# Mutating an antibody against a glycine–tRNA ligase subunit

The target is the glycine–tRNA ligase beta subunit of *Candidatus* Pelagibacter sp., possibly a single domain of it.

Target (residues unprefixed): MNNTTDPGLFINDYEKYLYTKILEIRKYFTSVNRDENYEKSLNILASSKKEIFDFFDNVIVNHEDESIKKNRLELLQMLCKTFDNYINFSSIESL

Starting Fv (heavy chain H:, light chain L:, each numbered sequentially): VH: EVQLQQSGPELVQPGASVKISCKTSGYTFTQQVTHWVKQSHGKSLEWIGGILPLLGIISYKQSFKDKATLTVDKSSSTAYMELNSLTSEDSAVYYCATGKILYWGQGTLVTVSA VL: DILLTQSPAILSVSPGERVSFSCRASQSVGKYLHWFQQRINGSPRLLIEYTSNSVSGIPSRFSGSGSGTDFTLTINSVESEDIADYYCQQVDSIIRTFGSGTKLEIK

The two are predicted to dock like this:
């Protein structure tokens, strides 16, 4: 996947937390050595839900600075592509 | 201007279900978590859960995960909460609210009477 | 779940007095605590966000302070329109929780 998000433009810690979590998700779910450890998969998915909710509860994407706004939109695109390719949150609702 | 307009009061029998709507305007609906909160008479506010329309991600307080079902209609910017298997303990005012900008709907009174 | 304990349950003060509302969290929530006002028959209204940040449209007599586990909402000079219930809410956890509330009465 192409990643155009620039971490150097983050001005809010929740941007950093979300970005880091997305990279963790991609690494875990694209690894050829990914084990079938059910508990670890559940923990990653549950923590991902938290980081996503926290971002949208603490960050307004439509920032007045166009560079920051554009970077936040790129972060959202990165998130959405990760979900399309790797994650079904209905499977972790019970967490 | 941000507005959350909830559906009107409900009087229902035990065992029935009710679906409360929360029509929103004045912000980007898909990029905000819509939260639902219960307030029983004489009791504090209790968070039920939240839904992010962008990804369809839902989180519930454990005590509500078998009681409440959260959905959205993105095309109408409307959030919904369905409460099932109603009992008198479910009689309360229910609110929807936005996450970041913290606006609240006017509340929906649900009365469950025998 | 993070428990928020508000004390006292009822504050009764005269107009013009300074009043403080206490909220204590069962674990640190950093600065991630909000205060709400709810007048009779009304929806909650945000007064203070993130412990101490002012909110547009809220009178300057409302202020907040604290951190970690101990938080205070202060009304510098109470007015009759301030008769309401006051709630704290933590937003550090995905599972939001509210305090039990403090009722403000005006003598």
């Amino acid at each position: 996947m192409n990643n155009t998000t620039d971490p150097g433009l983050f001005i809010n810690d929740y941007e950093k937390y979300l970005y880091t979590k997305i990279l963790e998700i991609r690494k875990y779910f694209t690894s050829v050595n990914r084990d079938e450890n059910y508990e670890k998969s559940l923990n990653i998915l549950a923590s991902s839900k938290k980081e996503i909710f926290d971002f949208f509860d603490n960050v307004i994407v439509n920032h007045e600075d166009e560079s920051i706004k554009k970077n936040r939109l790129e972060l959202l695109q990165m998130l959405c592509k990760t979900f399309d390719n790797y994650i079904n949150f209905s499977s972790i609702e019970s967490l | 201007e941000v507005q959350l307009q909830q559906s009107g009061p409900e009087l229902v029998q035990p065992g029935a279900s009710v679906k409360i709507s929360c029509k929103t305007s004045g912000y980007t609906f898909t990029q905000q978590v819509t939260h639902w909160v219960k307030q029983s008479h004489g009791k504090s506010l209790e968070w039920i859960g939240g839904i992010l329309p962008l990804l369809g991600i839902i989180s519930y307080k454990q005590s509500f995960k078998d009681k409440a079902t959260l959905t959205v209609d993105k095309s109408s910017s409307t959030a919904y909460m369905e409460l099932n298997s109603l009992t008198s303990e479910d009689s309360a005012v229910y609110y929807c609210a936005t996450g970041k900008i913290l606006y609240w709907g006017q509340g929906t009174l649900v009365t469950v009477s025998a | 779940d993070i428990l928020l304990t508000q004390s006292p349950a009822i504050l009764s003060v005269s107009p013009g007095e300074r009043v403080s509302f206490s909220c204590r969290a069962s674990q640190s929530v950093g600065k991630y605590l909000h205060w709400f006002q709810q007048r009779i028959n009304g929806s909650p209204r945000l007064l203070i966000e993130y412990t101490s940040n002012s909110v547009s449209g809220i009178p300057s007599r409302f202020s907040g302070s604290g951190s970690g586990t101990d938080f205070t909402l202060t009304i510098n000079s109470v007015e009759s329109e301030d008769i309401a219930d006051y709630y704290c809410q933590q937003v550090d956890s995905i599972i939001r929780t509210f305090g039990s509330g403090t009722k403000l009465e005006i003598k």

All structures and binding outcomes here were predicted by computer, and none was measured.

## Round 1

H:I51→F changed a residue that grazed target F53, and H:L55→I one that lay against L79, C80 and F83. Predicted binding was essentially unchanged, so the starting sequence remained the working design. H:I55 added I52 to those contacts, while H:F51 stayed peripheral. The hydrophobic patch apparently accepted either aliphatic shape.

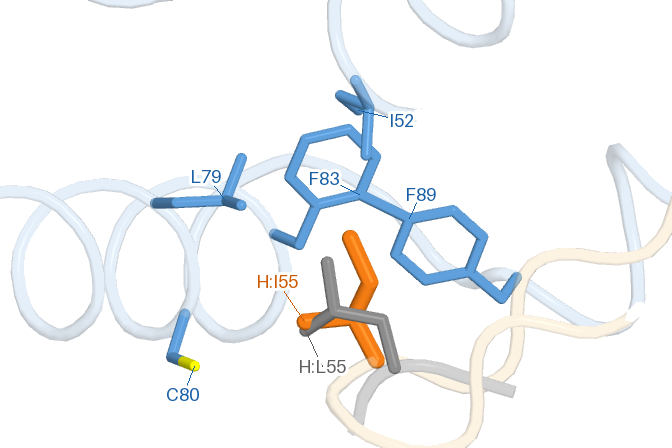
H:L55→I near target I52, L79, C80, F83 and F89, with the old side chain gray, the new one orange and the target blue. Only one of the repeated predictions is pictured each time, with dashes for its possible hydrogen bonds; a bond that most other predictions lack is treated as absent in the text.

## Round 2

L:V91→I enlarged a CDR-L3 residue with no lasting target contact, and L:I94→L reshaped one touching K49, K50 and F53. The pair was predicted to improve binding and entered the working design. L:L94 kept the same partners, and L:I91 just reached Y14, D54 and N58. Either may have made the fit snugger.

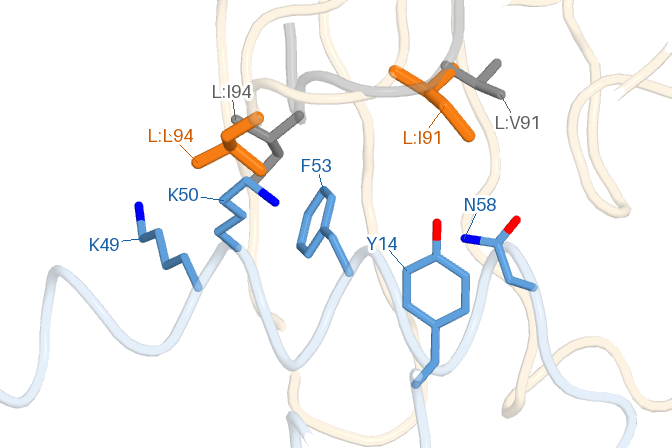
L:I94→L and L:V91→I with target Y14, K49, K50, F53 and N58.

## Round 3

H:L55→F put a ring against L79, C80 and F83, while H:G99→P replaced a CDR-H3 glycine that brushed D57. Predicted binding was stronger, and both mutations were kept. H:F55 met I52, F56, L79, C80 and F89, and H:P99 had no steady contact in this model. Elsewhere, L:K31 formed a salt bridge and L:Y32 a hydrogen bond with D13. The ring may have filled the hydrophobic patch better, or proline may have stiffened its loop.

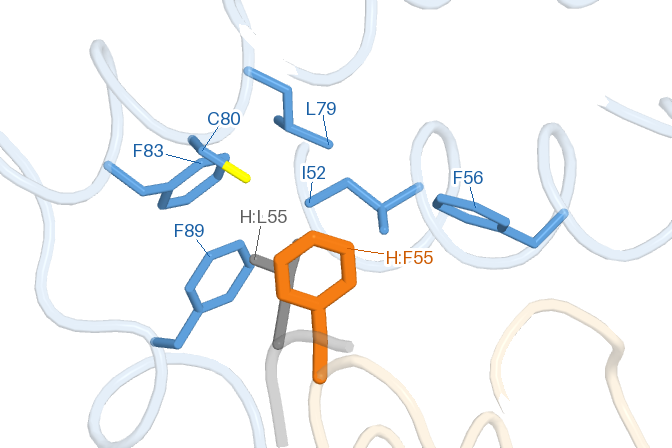
H:L55→F among target I52, F56, L79, C80, F83 and F89.

## Round 4

H:I51→V shortened the residue skimming F53, and H:L52→W enlarged one resting on F56. Predicted binding fell sharply, and the pair was discarded. H:W52 touched I52 and F56, but H:Q31 and H:L54 lost F56, and H:F55 lost I52. The bulky indole may have displaced its neighbors.

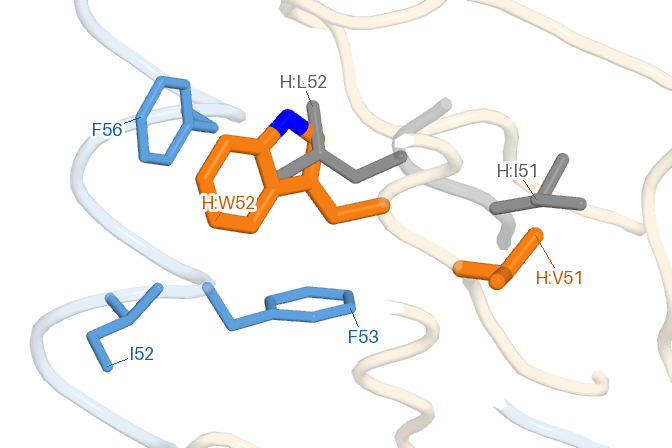
H:L52→W and H:I51→V beside target I52, F53 and F56.

## Round 5

H:S59→R replaced a small residue against F53. L:Y32→R replaced a tyrosine that contacted Y14 and Y17 and hydrogen-bonded to D13 and Y17. Predicted binding was much weaker, so neither was kept. H:R59 sat near the similarly charged K49, which lost its contacts with H:I58 and L:L94. L:R32 bonded to Y14 and Y17, but the light chain's links to D13 disappeared. Charge repulsion plausibly contributed.

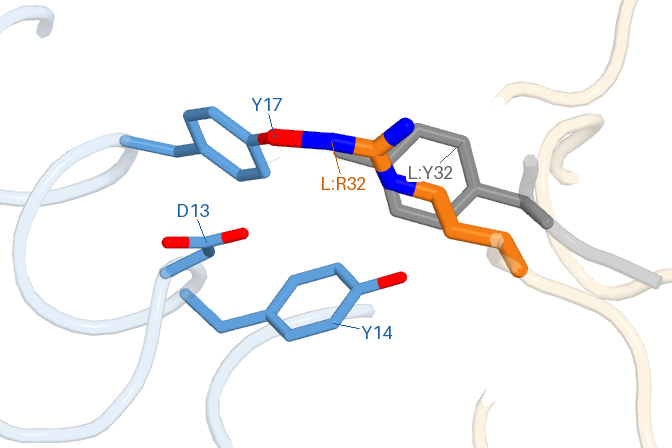
L:Y32→R facing target D13, Y14 and Y17.

## Round 6

L:Y50→L removed a CDR-L2 tyrosine that leaned on Y14 and hydrogen-bonded to N58. L:D92→Y changed a residue whose backbone bonded to K50. The pair was predicted to impair binding severely and was dropped. L:Y92 preserved the backbone bond, whereas L:L50 only grazed Y14, and L:Y32 lost its bond to D13. Leucine offers neither ring nor hydroxyl, making it the likelier cause.

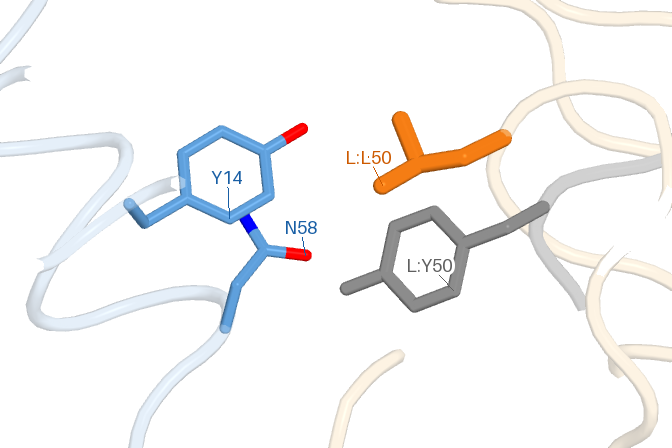
L:Y50→L with target Y14 and N58.

## Round 7

H:L52→F altered the contact with F56, and L:Y50→D replaced the partner of Y14 and N58. Predicted binding was greatly reduced, and the working design stood. L:D50 had no stable target contact. H:F52 touched I52 and F56, while H:Q31 and H:L54 lost F56. Losing the tyrosine again seemed costly, though the phenylalanine could have shared the blame.

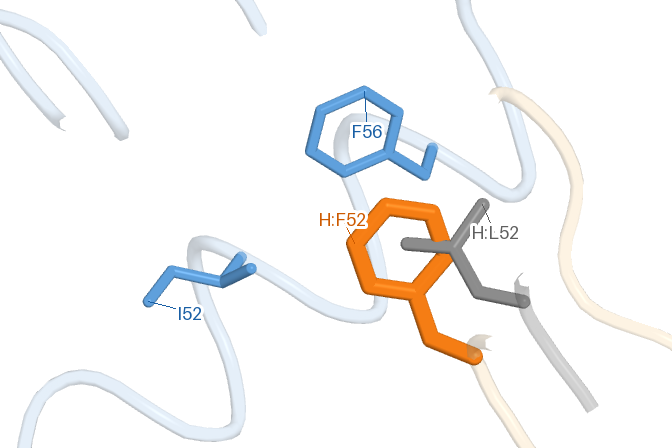
H:L52→F next to target I52 and F56.

## Round 8

In CDR-H1, H:Q31→L changed a residue lying against F56, and H:Q32→G one at the fringe of F56 and V59. Predicted binding improved, and both were carried forward. H:L31 contacted F56 and L76, H:G32 stayed marginal, and H:K100 gained a backbone hydrogen bond to D57. Leucine probably suited this nonpolar surface better than an amide did, although glycine may also have let the loop settle.

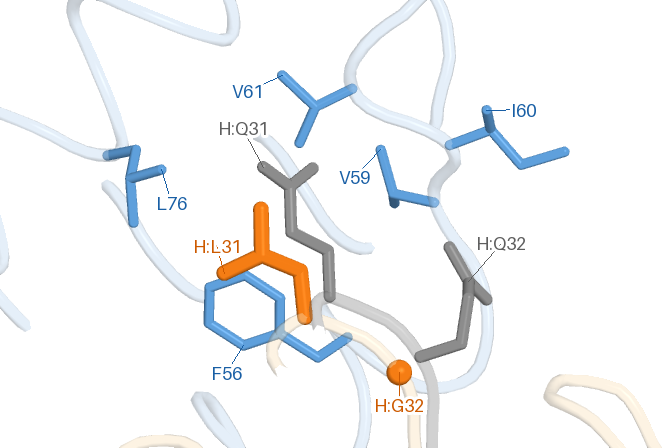
H:Q31→L and H:Q32→G near target F56, V59, I60, V61 and L76.

## Round 9

H:L54→Y replaced another partner of F56. H:K100→D reversed the charge of a residue that touched N58 and bonded to D57 through the backbone. Predicted binding was weaker, and both were rejected. H:Y54 made no lasting contact, and H:D100 kept the backbone bonds but lost N58. Poorer packing could explain this, as could a negative charge beside D57.

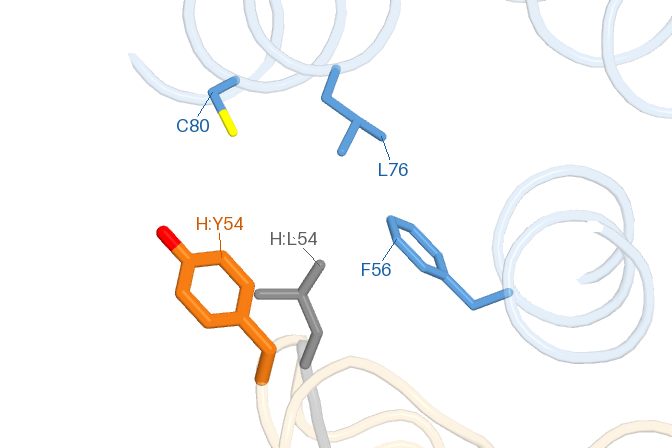
H:L54→Y with target F56, L76 and C80.

## Round 10

L:D92→F changed the residue bonded to K50 through its backbone, and L:I95→V one without steady target contact. Predicted binding hardly moved, and neither was adopted. The bond survived, as expected for one independent of the side chain, and L:V95 stayed clear of the target. This tolerance of a ring at L:92 further implicated L:Y50→L in round 6.

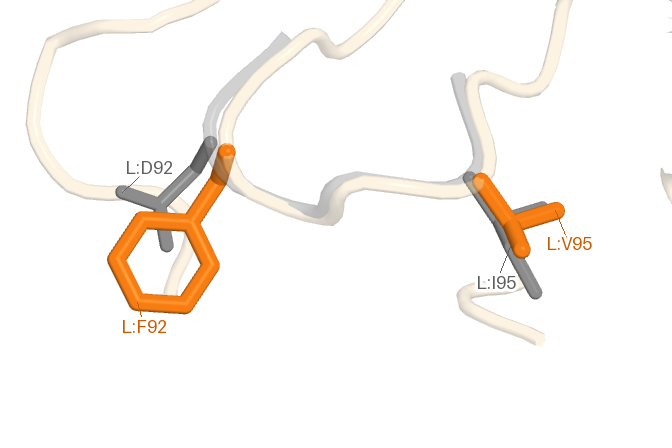
L:D92→F and L:I95→V, with no target residue near enough to draw.

## Round 11

H:V33→W enlarged a residue set against F53 and D57. L:R96→H removed an arginine that touched F53 and formed salt bridges with D54 and D57. Predicted binding was far weaker, and the variant was abandoned. It could not be placed reliably on the target, so its contacts were unknown. Tryptophan may have crowded the site, and the shorter, mostly neutral histidine would be a poor partner for the aspartates.

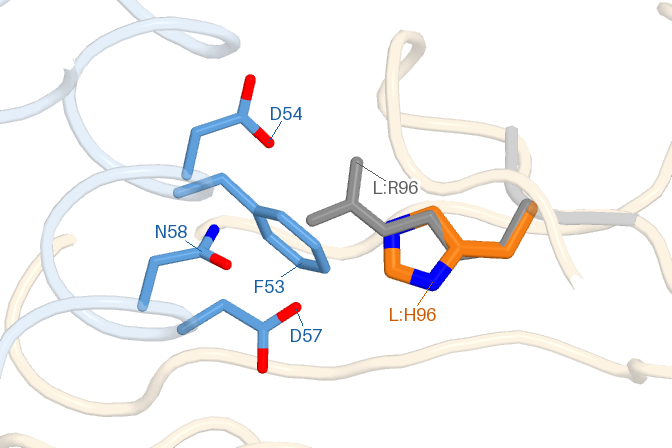
L:R96→H overlaid on the earlier design's pose, with target F53, D54, D57 and N58.

## Round 12

H:L31→M changed the contact with F56 and L76, while H:G50→W added bulk where glycine skimmed F53. Predicted binding stayed about level, leaving the working design as it was. H:M31 kept both partners. H:W50 reached F53 and D57, but H:I57 lost K49 and I52, and H:S59 lost F53. Gains and losses may have canceled.

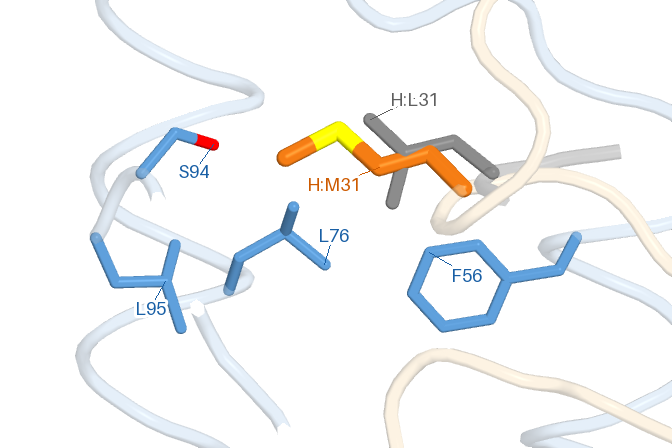
H:L31→M near target F56, L76, S94 and L95.

## Round 13

H:P99→T replaced the proline, which by now rested on D57, and L:I91→S shrank a residue brushing Y14 and N58. The mutations were predicted to impair binding and were not retained. H:T99 still touched D57, but L:S91 lost its slight contacts and L:Y50 lost Y14. Isoleucine may have supported that tyrosine, or proline may have held its loop in shape.

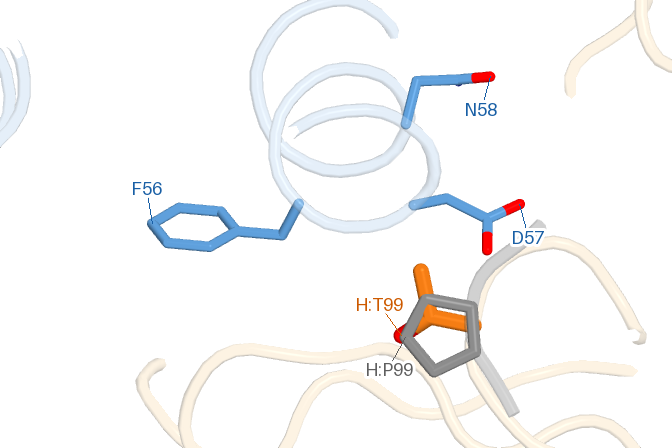
H:P99→T beside target F56, D57 and N58.

## Round 14

H:L52→Y placed a ring at F56, and L:Y32→G removed the side chain engaging D13, Y14 and Y17. Predicted binding was roughly unchanged, and the working design was retained. L:G32 lost those contacts. H:Y52 held F56, which left H:L31 and H:L54 but gained packing and a backbone bond from H:V33. That bond may have compensated, though the contacts did not fully explain the result. Evidently a ring at H:52 could be tolerated, and L:Y32 was not indispensable.

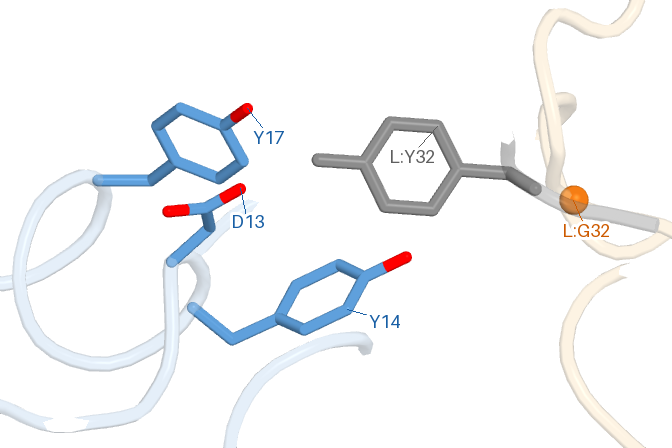
L:Y32→G opposite target D13, Y14 and Y17.

## Round 15

H:S59→G removed the serine against F53, and L:Y32→I replaced the partner of D13, Y14 and Y17. Predicted binding dropped steeply, so both were set aside. H:G59 only skimmed F53, L:I32 only skimmed Y14, and L:K31 lost its salt bridge to D13. Since round 14 had tolerated losing the tyrosine, the serine may have mattered here and in round 5, though it was never mutated alone.

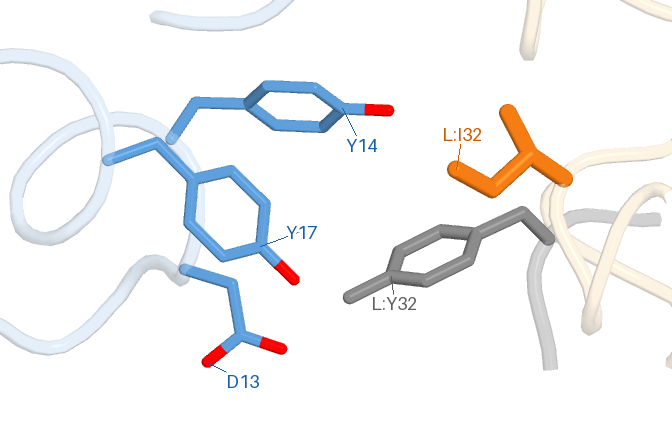
L:Y32→I with target D13, Y14 and Y17.

## Round 16

H:G32→R lengthened a residue at the edge of F56, and L:Y32→F removed the hydroxyl from the tyrosine bonded to D13 and Y17. Predicted binding was reduced, and neither mutation stayed. L:F32 retained only Y14, while H:R32 grazed F56, V59 and I60. The lost hydrogen bonds may have counted, but given round 14, a charge beside nonpolar residues was also a plausible cause.

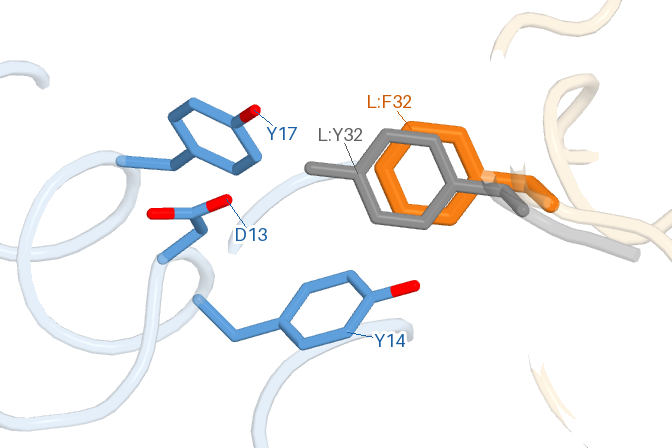
L:Y32→F near target D13, Y14 and Y17.

## Round 17

H:F55→L and L:I91→V restored starting residues where phenylalanine now touched I52 and L79 and isoleucine brushed Y14 and N58. Predicted binding weakened, and both reversions were rejected. H:L55 met I52, F83 and F89 but not L79, L:V91 made no steady contact, and L:L94 lost K50. At least one of the larger side chains therefore seemed useful.

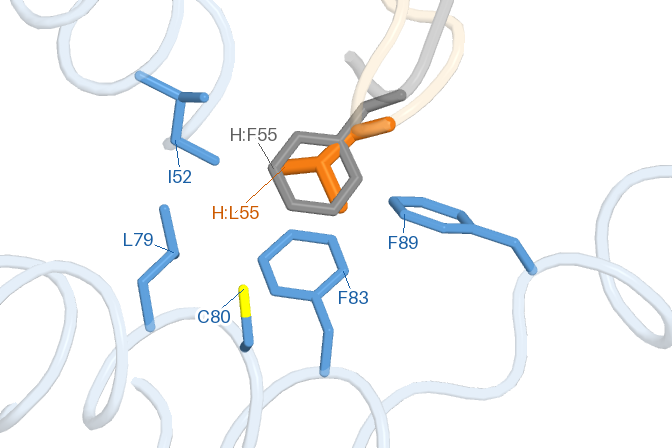
H:F55→L among target I52, L79, C80, F83 and F89.

## What the target wants

The best design was the one from round 8, carrying H:Q31→L, H:Q32→G, H:L55→F, H:G99→P, L:V91→I and L:I94→L. Its predicted binding was far stronger than that of the starting Fv, with moderate confidence in the modeled interface.

Final sequence: VH: EVQLQQSGPELVQPGASVKISCKTSGYTFTLGVTHWVKQSHGKSLEWIGGILPLFGIISYKQSFKDKATLTVDKSSSTAYMELNSLTSEDSAVYYCATPKILYWGQGTLVTVSA VL: DILLTQSPAILSVSPGERVSFSCRASQSVGKYLHWFQQRINGSPRLLIEYTSNSVSGIPSRFSGSGSGTDFTLTINSVESEDIADYYCQQIDSLIRTFGSGTKLEIK

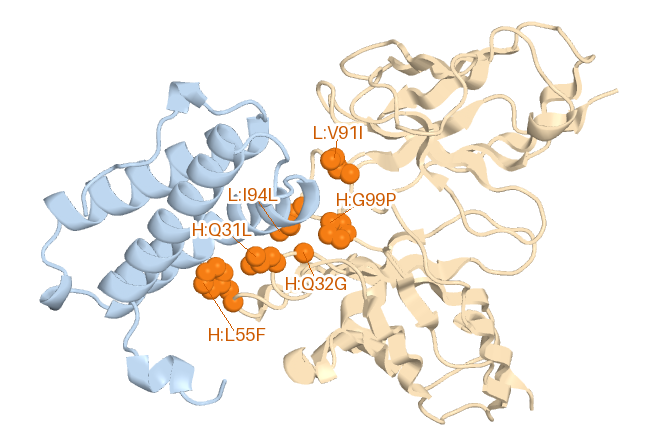
The final complex, with the target pale blue, the binder pale orange and the mutated side chains as orange spheres.

The predictions favored hydrophobic side chains over the helical surface formed by target I52, F53, F56, L76 and L79. That meant leucine or methionine at H:31, phenylalanine at H:55, and aliphatic residues at H:33, H:52, H:54, H:57 and L:94. Proline at H:99 and isoleucine at L:91 appeared helpful despite limited contact.

The polar positions called for complementary partners: L:R96 for D54 and D57, H:H35 and H:K100 around D57, and L:K31 for D13. Tyrosine at L:50 served both Y14 and N58. Tyrosine also suited L:32, though less strictly, while L:92 bonded through its backbone and could accept a ring.

The predictions argued against replacing L:Y50, H:S59 or L:R96, putting tryptophan at H:33 or H:52, and placing like charges beside target K49 or D57. Because every mutation came in a pair, these preferences remain inferences about individual positions.